User: The target is a FimD/PapC C-terminal domain-containing protein from Acinetobacter, possibly just one domain of it: VALSATGSLVAAAGRIFAANEIGDGYAVVTNAGPKSQIINGGVNLGVTDNSGRFLIPSLMPYKENHIYLDPSYLPLNWSVKSTDQKTVVGYRQGGLIDFGAHQVISGLVKLVDANNSPLLPGYTVHINGQQDGVVGYDGEVFIQNLLKQNKLEVDLLDHGSCQVDFTYNSNQYSTKKLGPYICH

The starting design is a 71-residue minibinder: MKSRKLTDDEMEEYKEDFKRLFKELKKRSGGSLSDNNLIKQAAFMVAFAYEDRGLDVDMDDLTLSDLKSVI

Co-folded model of the target and the binder:
Amino acid sequence: VALSATGSLVAAAGRIFAANEIGDGYAVVTNAGPKSQIINGGVNLGVTDNSGRFLIPSLMPYKENHIYLDPSYLPLNWSVKSTDQKTVVGYRQGGLIDFGAHQVISGLVKLVDANNSPLLPGYTVHINGQQDGVVGYDGEVFIQNLLKQNKLEVDLLDHGSCQVDFTYNSNQYSTKKLGPYICH
Amino acid sequence: MKSRKLTDDEMEEYKEDFKRLFKELKKRSGGSLSDNNLIKQAAFMVAFAYEDRGLDVDMDDLTLSDLKSVI
Repeated sequence: VALSATGSLVAAAGRIFAANEIGDGYAVVTNAGPKSQIINGGVNLGVTDNSGRFLIPSLMPYKENHIYLDPSYLPLNWSVKSTDQKTVVGYRQGGLIDFGAHQVISGLVKLVDANNSPLLPGYTVHINGQQDGVVGYDGEVFIQNLLKQNKLEVDLLDHGSCQVDFTYNSNQYSTKKLGPYICH
Repeated sequence: MKSRKLTDDEMEEYKEDFKRLFKELKKRSGGSLSDNNLIKQAAFMVAFAYEDRGLDVDMDDLTLSDLKSVI
């Protein structure tokens, strides 16, 4: 097997890519995590490299192209900023699509009421305005993306709600056990 | 004290514990939370319980796809 002379070279996002043919528009995907699947219009275009990059050699120029990342193949300690990106490119021009995939710090946080009794399992927890979780056993709530300042709001159903604010200072990536914190 | 990796039998036990916790969390949440969020929560909660026993569940090798195949 030999590579043909019909290939193209594309320099984008600090990388040089080789492609068989660049169409009327193209895009480079970046920060999509290792070996993630990239989808355009329901079609799986391929898999990102170990650096989270992928060349989409053909897009519709002057139209919104909907590019999706399937996060099911990312390691569990990774998060993405979005799984759906829209891009518009000009004729024979390229775009850059950044999905914002990154590793996150996780924590298991114990929540108690004013009597220091663990909150009952089942309550919904709104975490940092980003995600929801549930109180599990022994008052513990899992937070996938710990921040330096964390705000939790627990929906106590018929009993209103309560809130927890706490700081977390980490100089290492590791999963932490935190608390107990009183939910006010 | 250093943790050790799971044997094949212990990995199957982990997967059964994960499935059990996932189902319980989904039931208790009334189905209002996405499966992806609950899968991650259950997987890490069980992994923490295993870590307390000195057992290292290699979470870097697990994906959502792997865990979805168990449920």

Where do they meet?

Model: The binder's second helix lays Gln41, Phe44, Met45 and Phe48 across target strands bearing Leu108, Val134 and Phe142, while its first helix reaches target Pro121 and Tyr137. Binder residues 62, 64 and 65 form backbone hydrogen bonds with target Leu76 or Ser72. All structures and effects here are computed, not measured, with each effect coming from a comparison of predicted interfaces.

User: What happens with binder Asp60 to Trp and Lys68 to Leu?

Model: Predicted affinity is about the same, so the start remains the working design. In a binder loop, Trp60 trades a hydrogen bond to target Asn77 for packing against it. Position 68, in the third helix, only grazes target Ser72 either way.

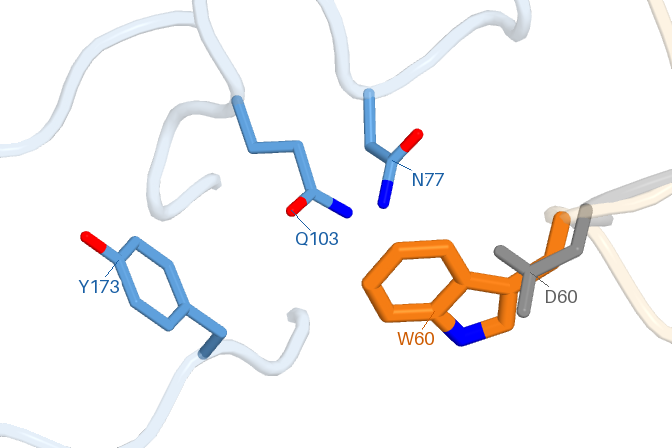
Binder Asp60 to Trp near target Asn77, Gln103 and Tyr173, with the old side chain gray, the new one orange and target residues blue. The close-ups each come from a single predicted structure, whose polar contacts are dashed; the description keeps to bonds found in a majority of the models.

User: And Lys40 to Phe with Met45 to Tyr, in the second helix?

Model: Predicted binding hardly changes, and neither is kept. Phe40 rests against target Leu76 and Phe142, whereas lysine met Gln144, and Tyr45 retains methionine's contact with target Leu108. The added rings bring no evident net benefit.

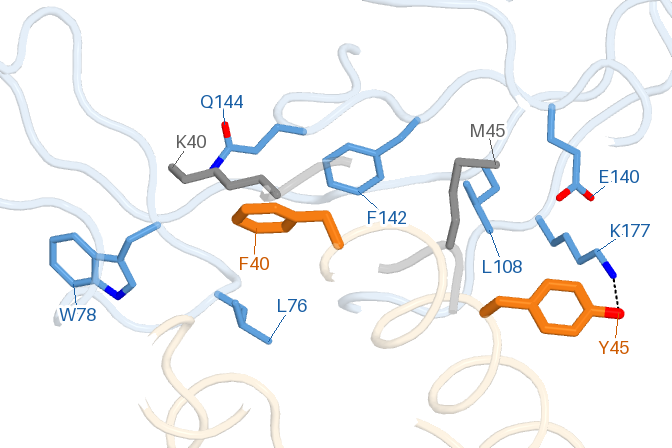
Binder Lys40 to Phe and Met45 to Tyr, with target Leu76, Leu108, Phe142 and Gln144.

User: What about Met59 to Phe and Ser65 to Gln?

Model: Expected affinity holds level, so the working design stays. Phe59 makes fuller contact from its loop with target Leu76. Gln65 keeps serine's contacts with target Ser72 and Tyr73, including the backbone bond, which needs no particular side-chain group.

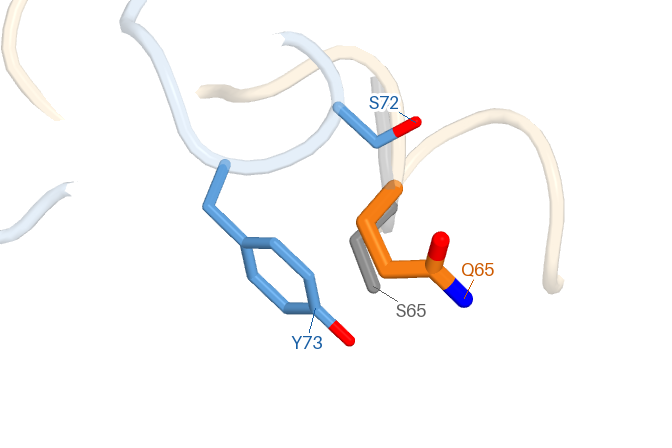
Binder Ser65 to Gln beside target Ser72 and Tyr73.

User: How do Arg28 to Trp and Lys40 to Asn fare?

Model: The pair is predicted to bind about as well and is set aside. In the first helix, Trp28 extends beyond target Pro121 to Gly122, Gly136 and Tyr137, while the shorter Asn40 largely withdraws from target Gln144. A gain and a loss may cancel.

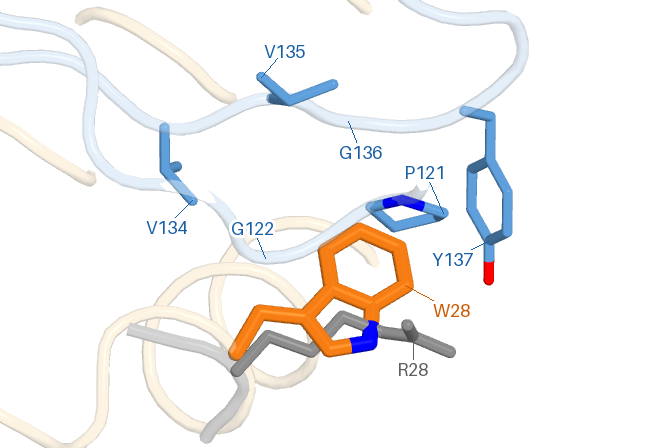
Binder Arg28 to Trp with target Pro121, Gly122, Gly136 and Tyr137.

User: What follows from Ala43 to Asp with Phe44 to Met?

Model: Predicted affinity falls, and both are dropped. Phe44 lay against target Leu76 and Phe142, with Ala43 skimming Leu76, but the variant cannot be placed reliably, so its contacts are unknown. A charge near that nonpolar patch could be costly, though the two substitutions cannot be separated.

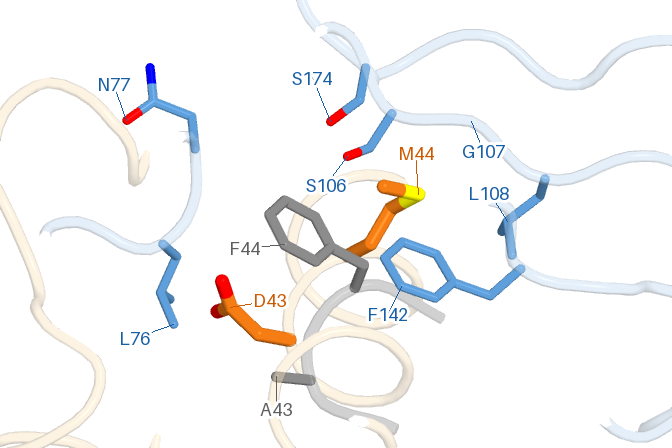
Binder Ala43 to Asp and Phe44 to Met, with target Leu76, Leu108 and Phe142.

User: And Asn37 to Ser alone?

Model: There is no appreciable change in predicted affinity, so Asn37 stays. Both side chains, in the second helix, only brush target Asp132.

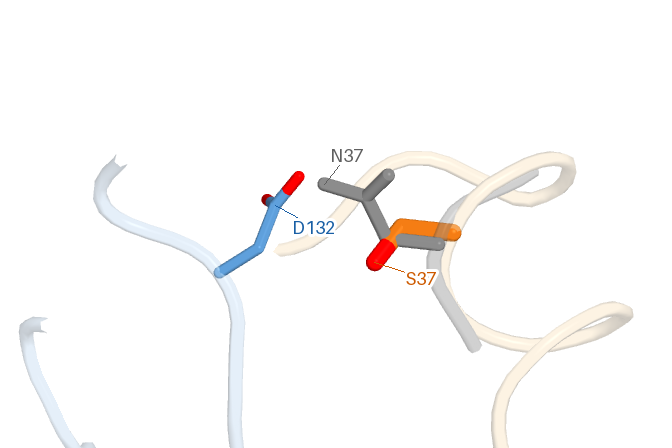
Binder Asn37 to Ser beside target Asp132.

User: What does Ser65 to Ala do?

Model: Predicted affinity rises, and this becomes the working design. Ala65 preserves the backbone bond to target Ser72 and the packing with Ser72 and Tyr73. Elsewhere, binder Glu24 gains a hydrogen bond to target Tyr137, and binder Met45 meets target Gly136. With local contacts unchanged, one possibility is that alanine's high helix propensity steadies the third helix.

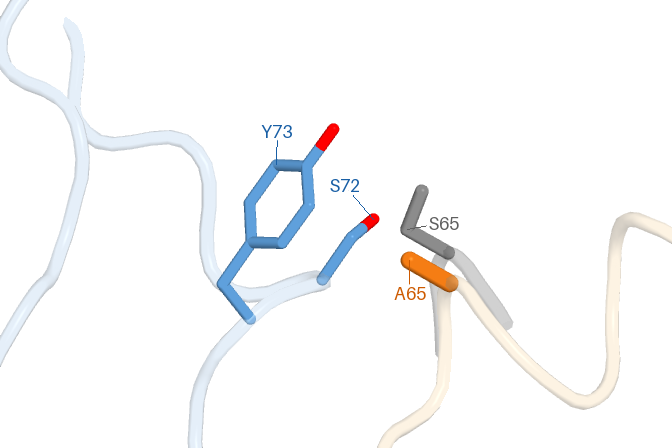
Binder Ser65 to Ala beside target Ser72 and Tyr73.

User: How about Gln41 to Met and Leu64 to Ala?

Model: This is expected to be a weaker binder than the working design and is discarded. Met41 still touches target Phe142 but lacks the amide that hydrogen-bonded to the backbone of target Val134 and Glu140. Ala64 keeps its backbone bond to target Ser72 but no longer reaches Leu76. Either loss could matter.

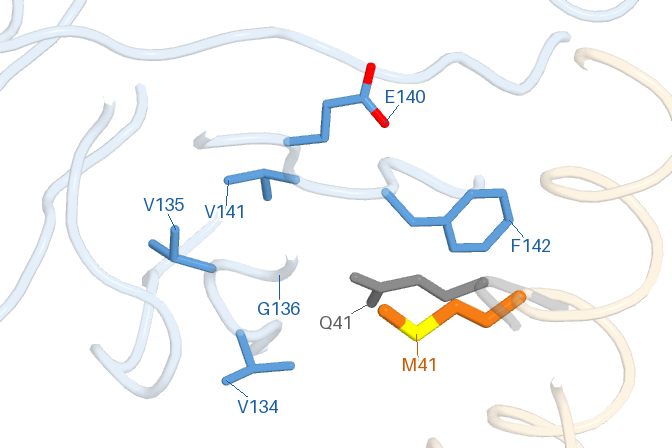
Binder Gln41 to Met with target Val134, Glu140 and Phe142.

User: And Thr63 to Phe with Leu64 to Val?

Model: Predicted affinity decreases, so neither carries forward. In the loop, Phe63 adds target Leu74 and Pro75 to threonine's contact with Tyr73. However, Val64 loses both the backbone bond to target Ser72 and the packing against Leu76. A beta-branched residue may fit poorly at the start of this helix, or the neighboring ring may displace it.

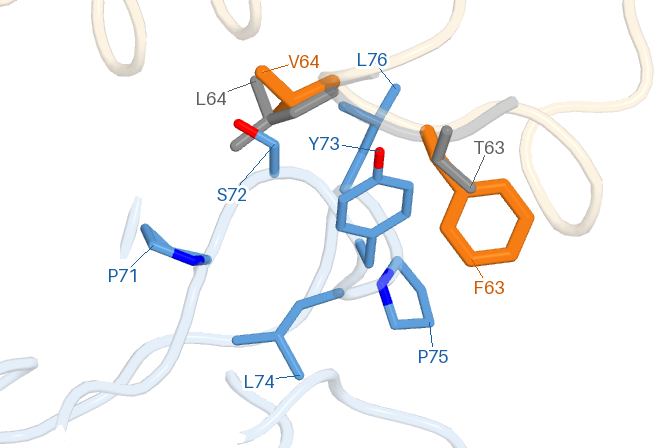
Binder Thr63 to Phe and Leu64 to Val, with target Ser72, Tyr73, Leu74, Pro75 and Leu76.

User: What comes of Leu25 to Pro and Phe44 to Met?

Model: The variant is predicted to bind more weakly and is not kept. Pro25 loses leucine's faint contact with target Val134 and Gly136, while Met44 retains target Phe142 but leaves Leu76 and Thr175. Binder Leu21, Glu24 and Arg28 also lose contacts with target Tyr137 or Pro121, suggesting that proline disturbs the first helix.

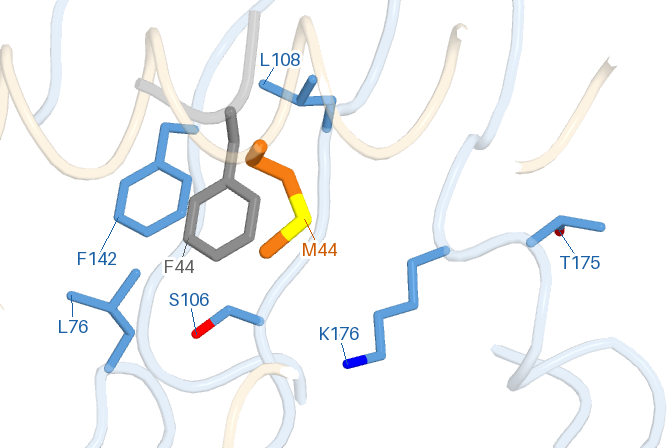
Binder Phe44 to Met with target Leu76, Phe142 and Thr175.

User: What about Phe44 to Thr with Lys68 to Tyr?

Model: Predicted affinity is essentially unchanged, and the working design stands. Tyr68 gives up a marginal contact with target Ser72. Thr44, like methionine, keeps only target Phe142, so losing the ring's other contacts is unlikely by itself to explain the previous round.

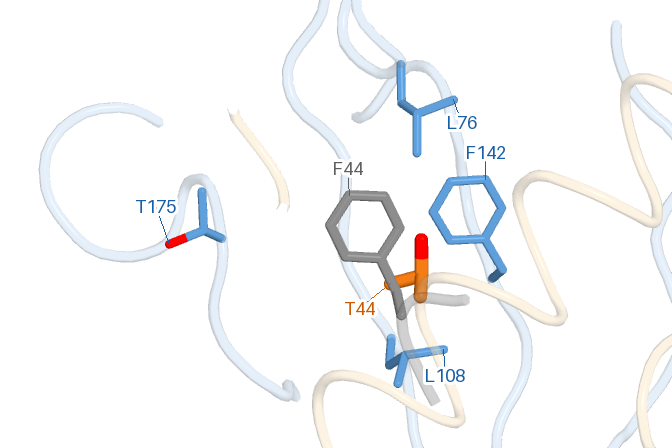
Binder Phe44 to Thr with target Leu76, Leu108, Phe142 and Thr175.

User: And Leu33 to Trp?

Model: It is predicted to bind worse, so leucine stays. From its loop, Leu33 lies against target Asp132, Gly133 and Val134. Tryptophan misses Gly133, and binder Ser29 loses contact with target Val134. The large ring may be unable to sit as closely against this strand.

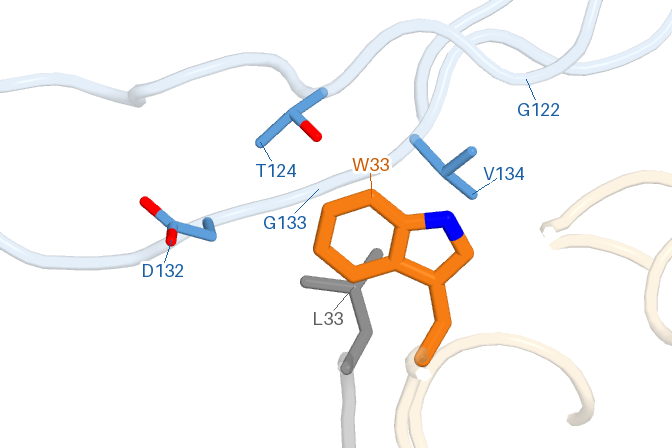
Binder Leu33 to Trp with target Asp132, Gly133 and Val134.

User: How do Arg28 to His and Leu64 to Met compare?

Model: Expected binding is similar, and neither is adopted. His28 keeps target Pro121 and adds Gly122, but loses arginine's packing and hydrogen bond with Tyr137. Met64 reproduces leucine's contacts with target Ser72 and Leu76, plausibly because it has the reach that alanine and valine lack.

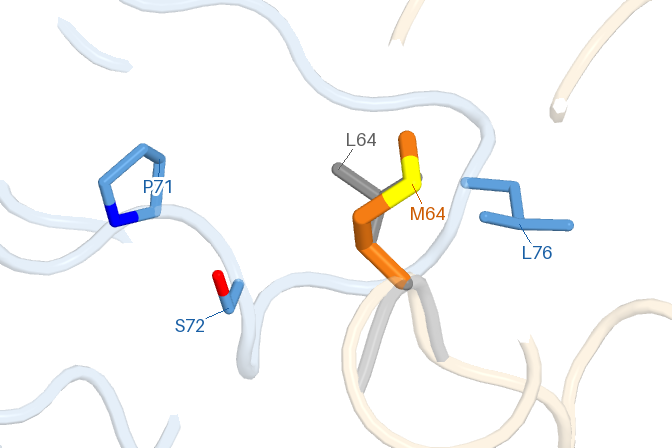
Binder Leu64 to Met with target Pro71, Ser72 and Leu76.

User: What happens with Phe44 to His and Glu51 to Ala?

Model: Predicted affinity increases greatly, and both enter the working design. His44 keeps a ring against target Leu76 and Phe142 but leaves Thr175. Position 51, also in the second helix, has no persistent target contact before or after. Elsewhere, binder Met45 shifts from target Leu108 to Phe142, binder Phe48 adds target Gly107, and binder Ser32 hydrogen-bonds to target Thr124. The helix may settle more favorably, but neither substitution can take the credit alone.

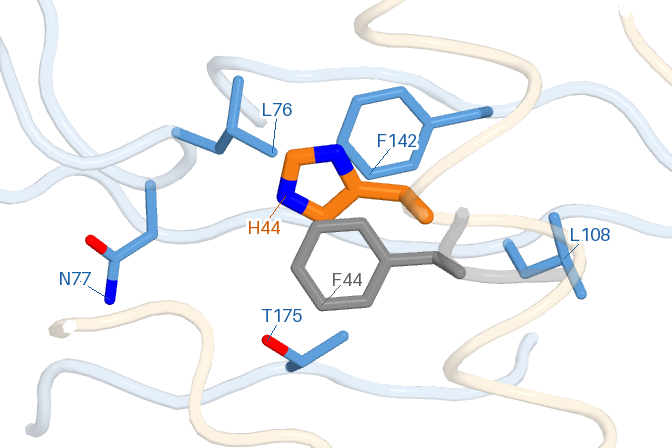
Binder Phe44 to His with target Leu76, Asn77, Phe142 and Thr175.

User: And Ser32 to Ala with Leu67 to Met?

Model: This version is predicted to bind more tightly and becomes the working design. In its loop, Ala32 gives up the hydrogen bond to target Thr124, while Met67 in the third helix only grazes target Leu76, as leucine did. The contacts do not explain the gain.

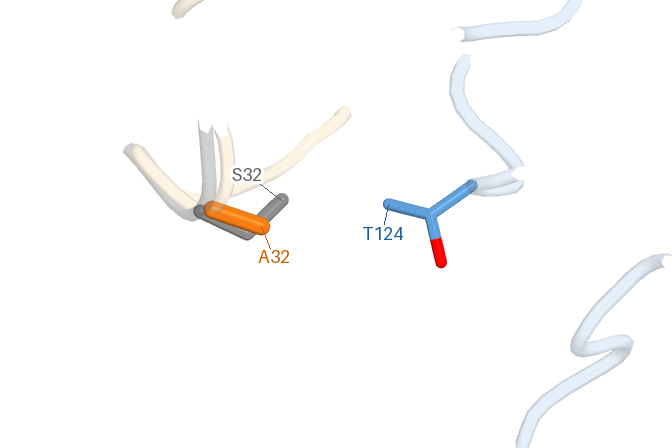
Binder Ser32 to Ala beside target Thr124.

User: What does Arg28 to Ile do?

Model: Predicted affinity falls, so arginine stays. Ile28 keeps target Pro121 and adds Gly122. Although some contacts form elsewhere, binder Leu21 loses target Tyr137, binder Met45 loses target Gly136, and binder Gln41 loses its bond to the backbone of target Asp132. Since tryptophan and histidine were tolerated in earlier pairs, beta-branching within the helix may matter more than the lost charge.

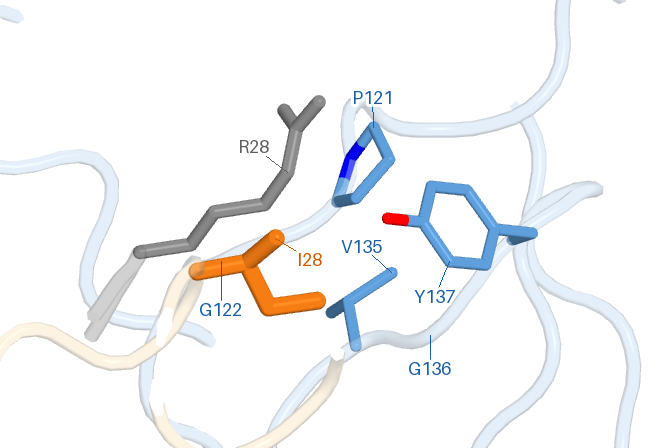
Binder Arg28 to Ile with target Pro121, Gly122, Gly136 and Tyr137.

User: Which design is best overall?

Model: The one combining Ser32 to Ala, Phe44 to His, Glu51 to Ala, Ser65 to Ala and Leu67 to Met: MKSRKLTDDEMEEYKEDFKRLFKELKKRSGGALSDNNLIKQAAHMVAFAYADRGLDVDMDDLTLADMKSVI

Its interface is confidently modelled, and it is expected to be a much stronger binder than the start.

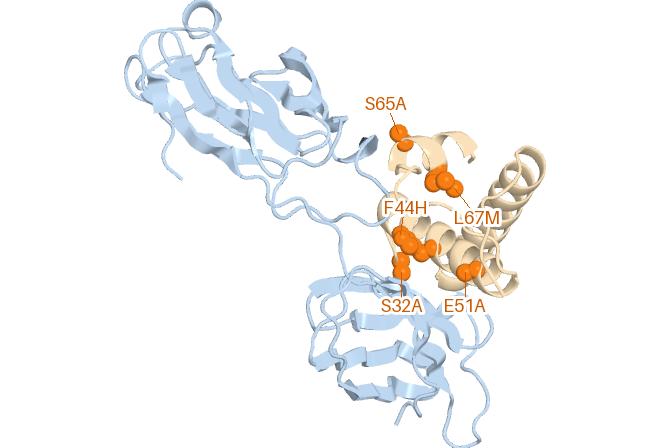
The final complex, with the target pale blue, the binder pale orange and side chains that differ from the start as orange spheres.

User: So what does this target want from a binder?

Model: The predictions favor a helix across the target's strands, with binder His44, Met45 and Phe48 together covering the nonpolar patch of target Leu76, Leu108 and Phe142. Histidine is supported only in combination with Ala51. Polar contacts flank this core: the amide of binder Gln41 bonds to the target backbone, and binder Asp52 forms a salt bridge with target Lys177.

They also favor backbone pairing from binder residues 62, 64 and 65 to target Leu76 and Ser72, with alanine at 65 and leucine or methionine at 64. Packing between binder 64 and target Leu76 appears dispensable, since the final design lacks it. On the other flank, the favored design keeps binder Leu21 on target Tyr137 and binder Leu33 on target Gly133. Binder Ala32 and Met67 are favored as a pair.

In the binder, the predictions argue against tryptophan at 33 and isoleucine at 28. Less certainly, because each came with another substitution, they disfavor proline at 25, methionine at 41 or 44, aspartate at 43, phenylalanine at 63, and alanine or valine at 64. Simply adding larger rings to touch more of the target brings no predicted gain in these rounds.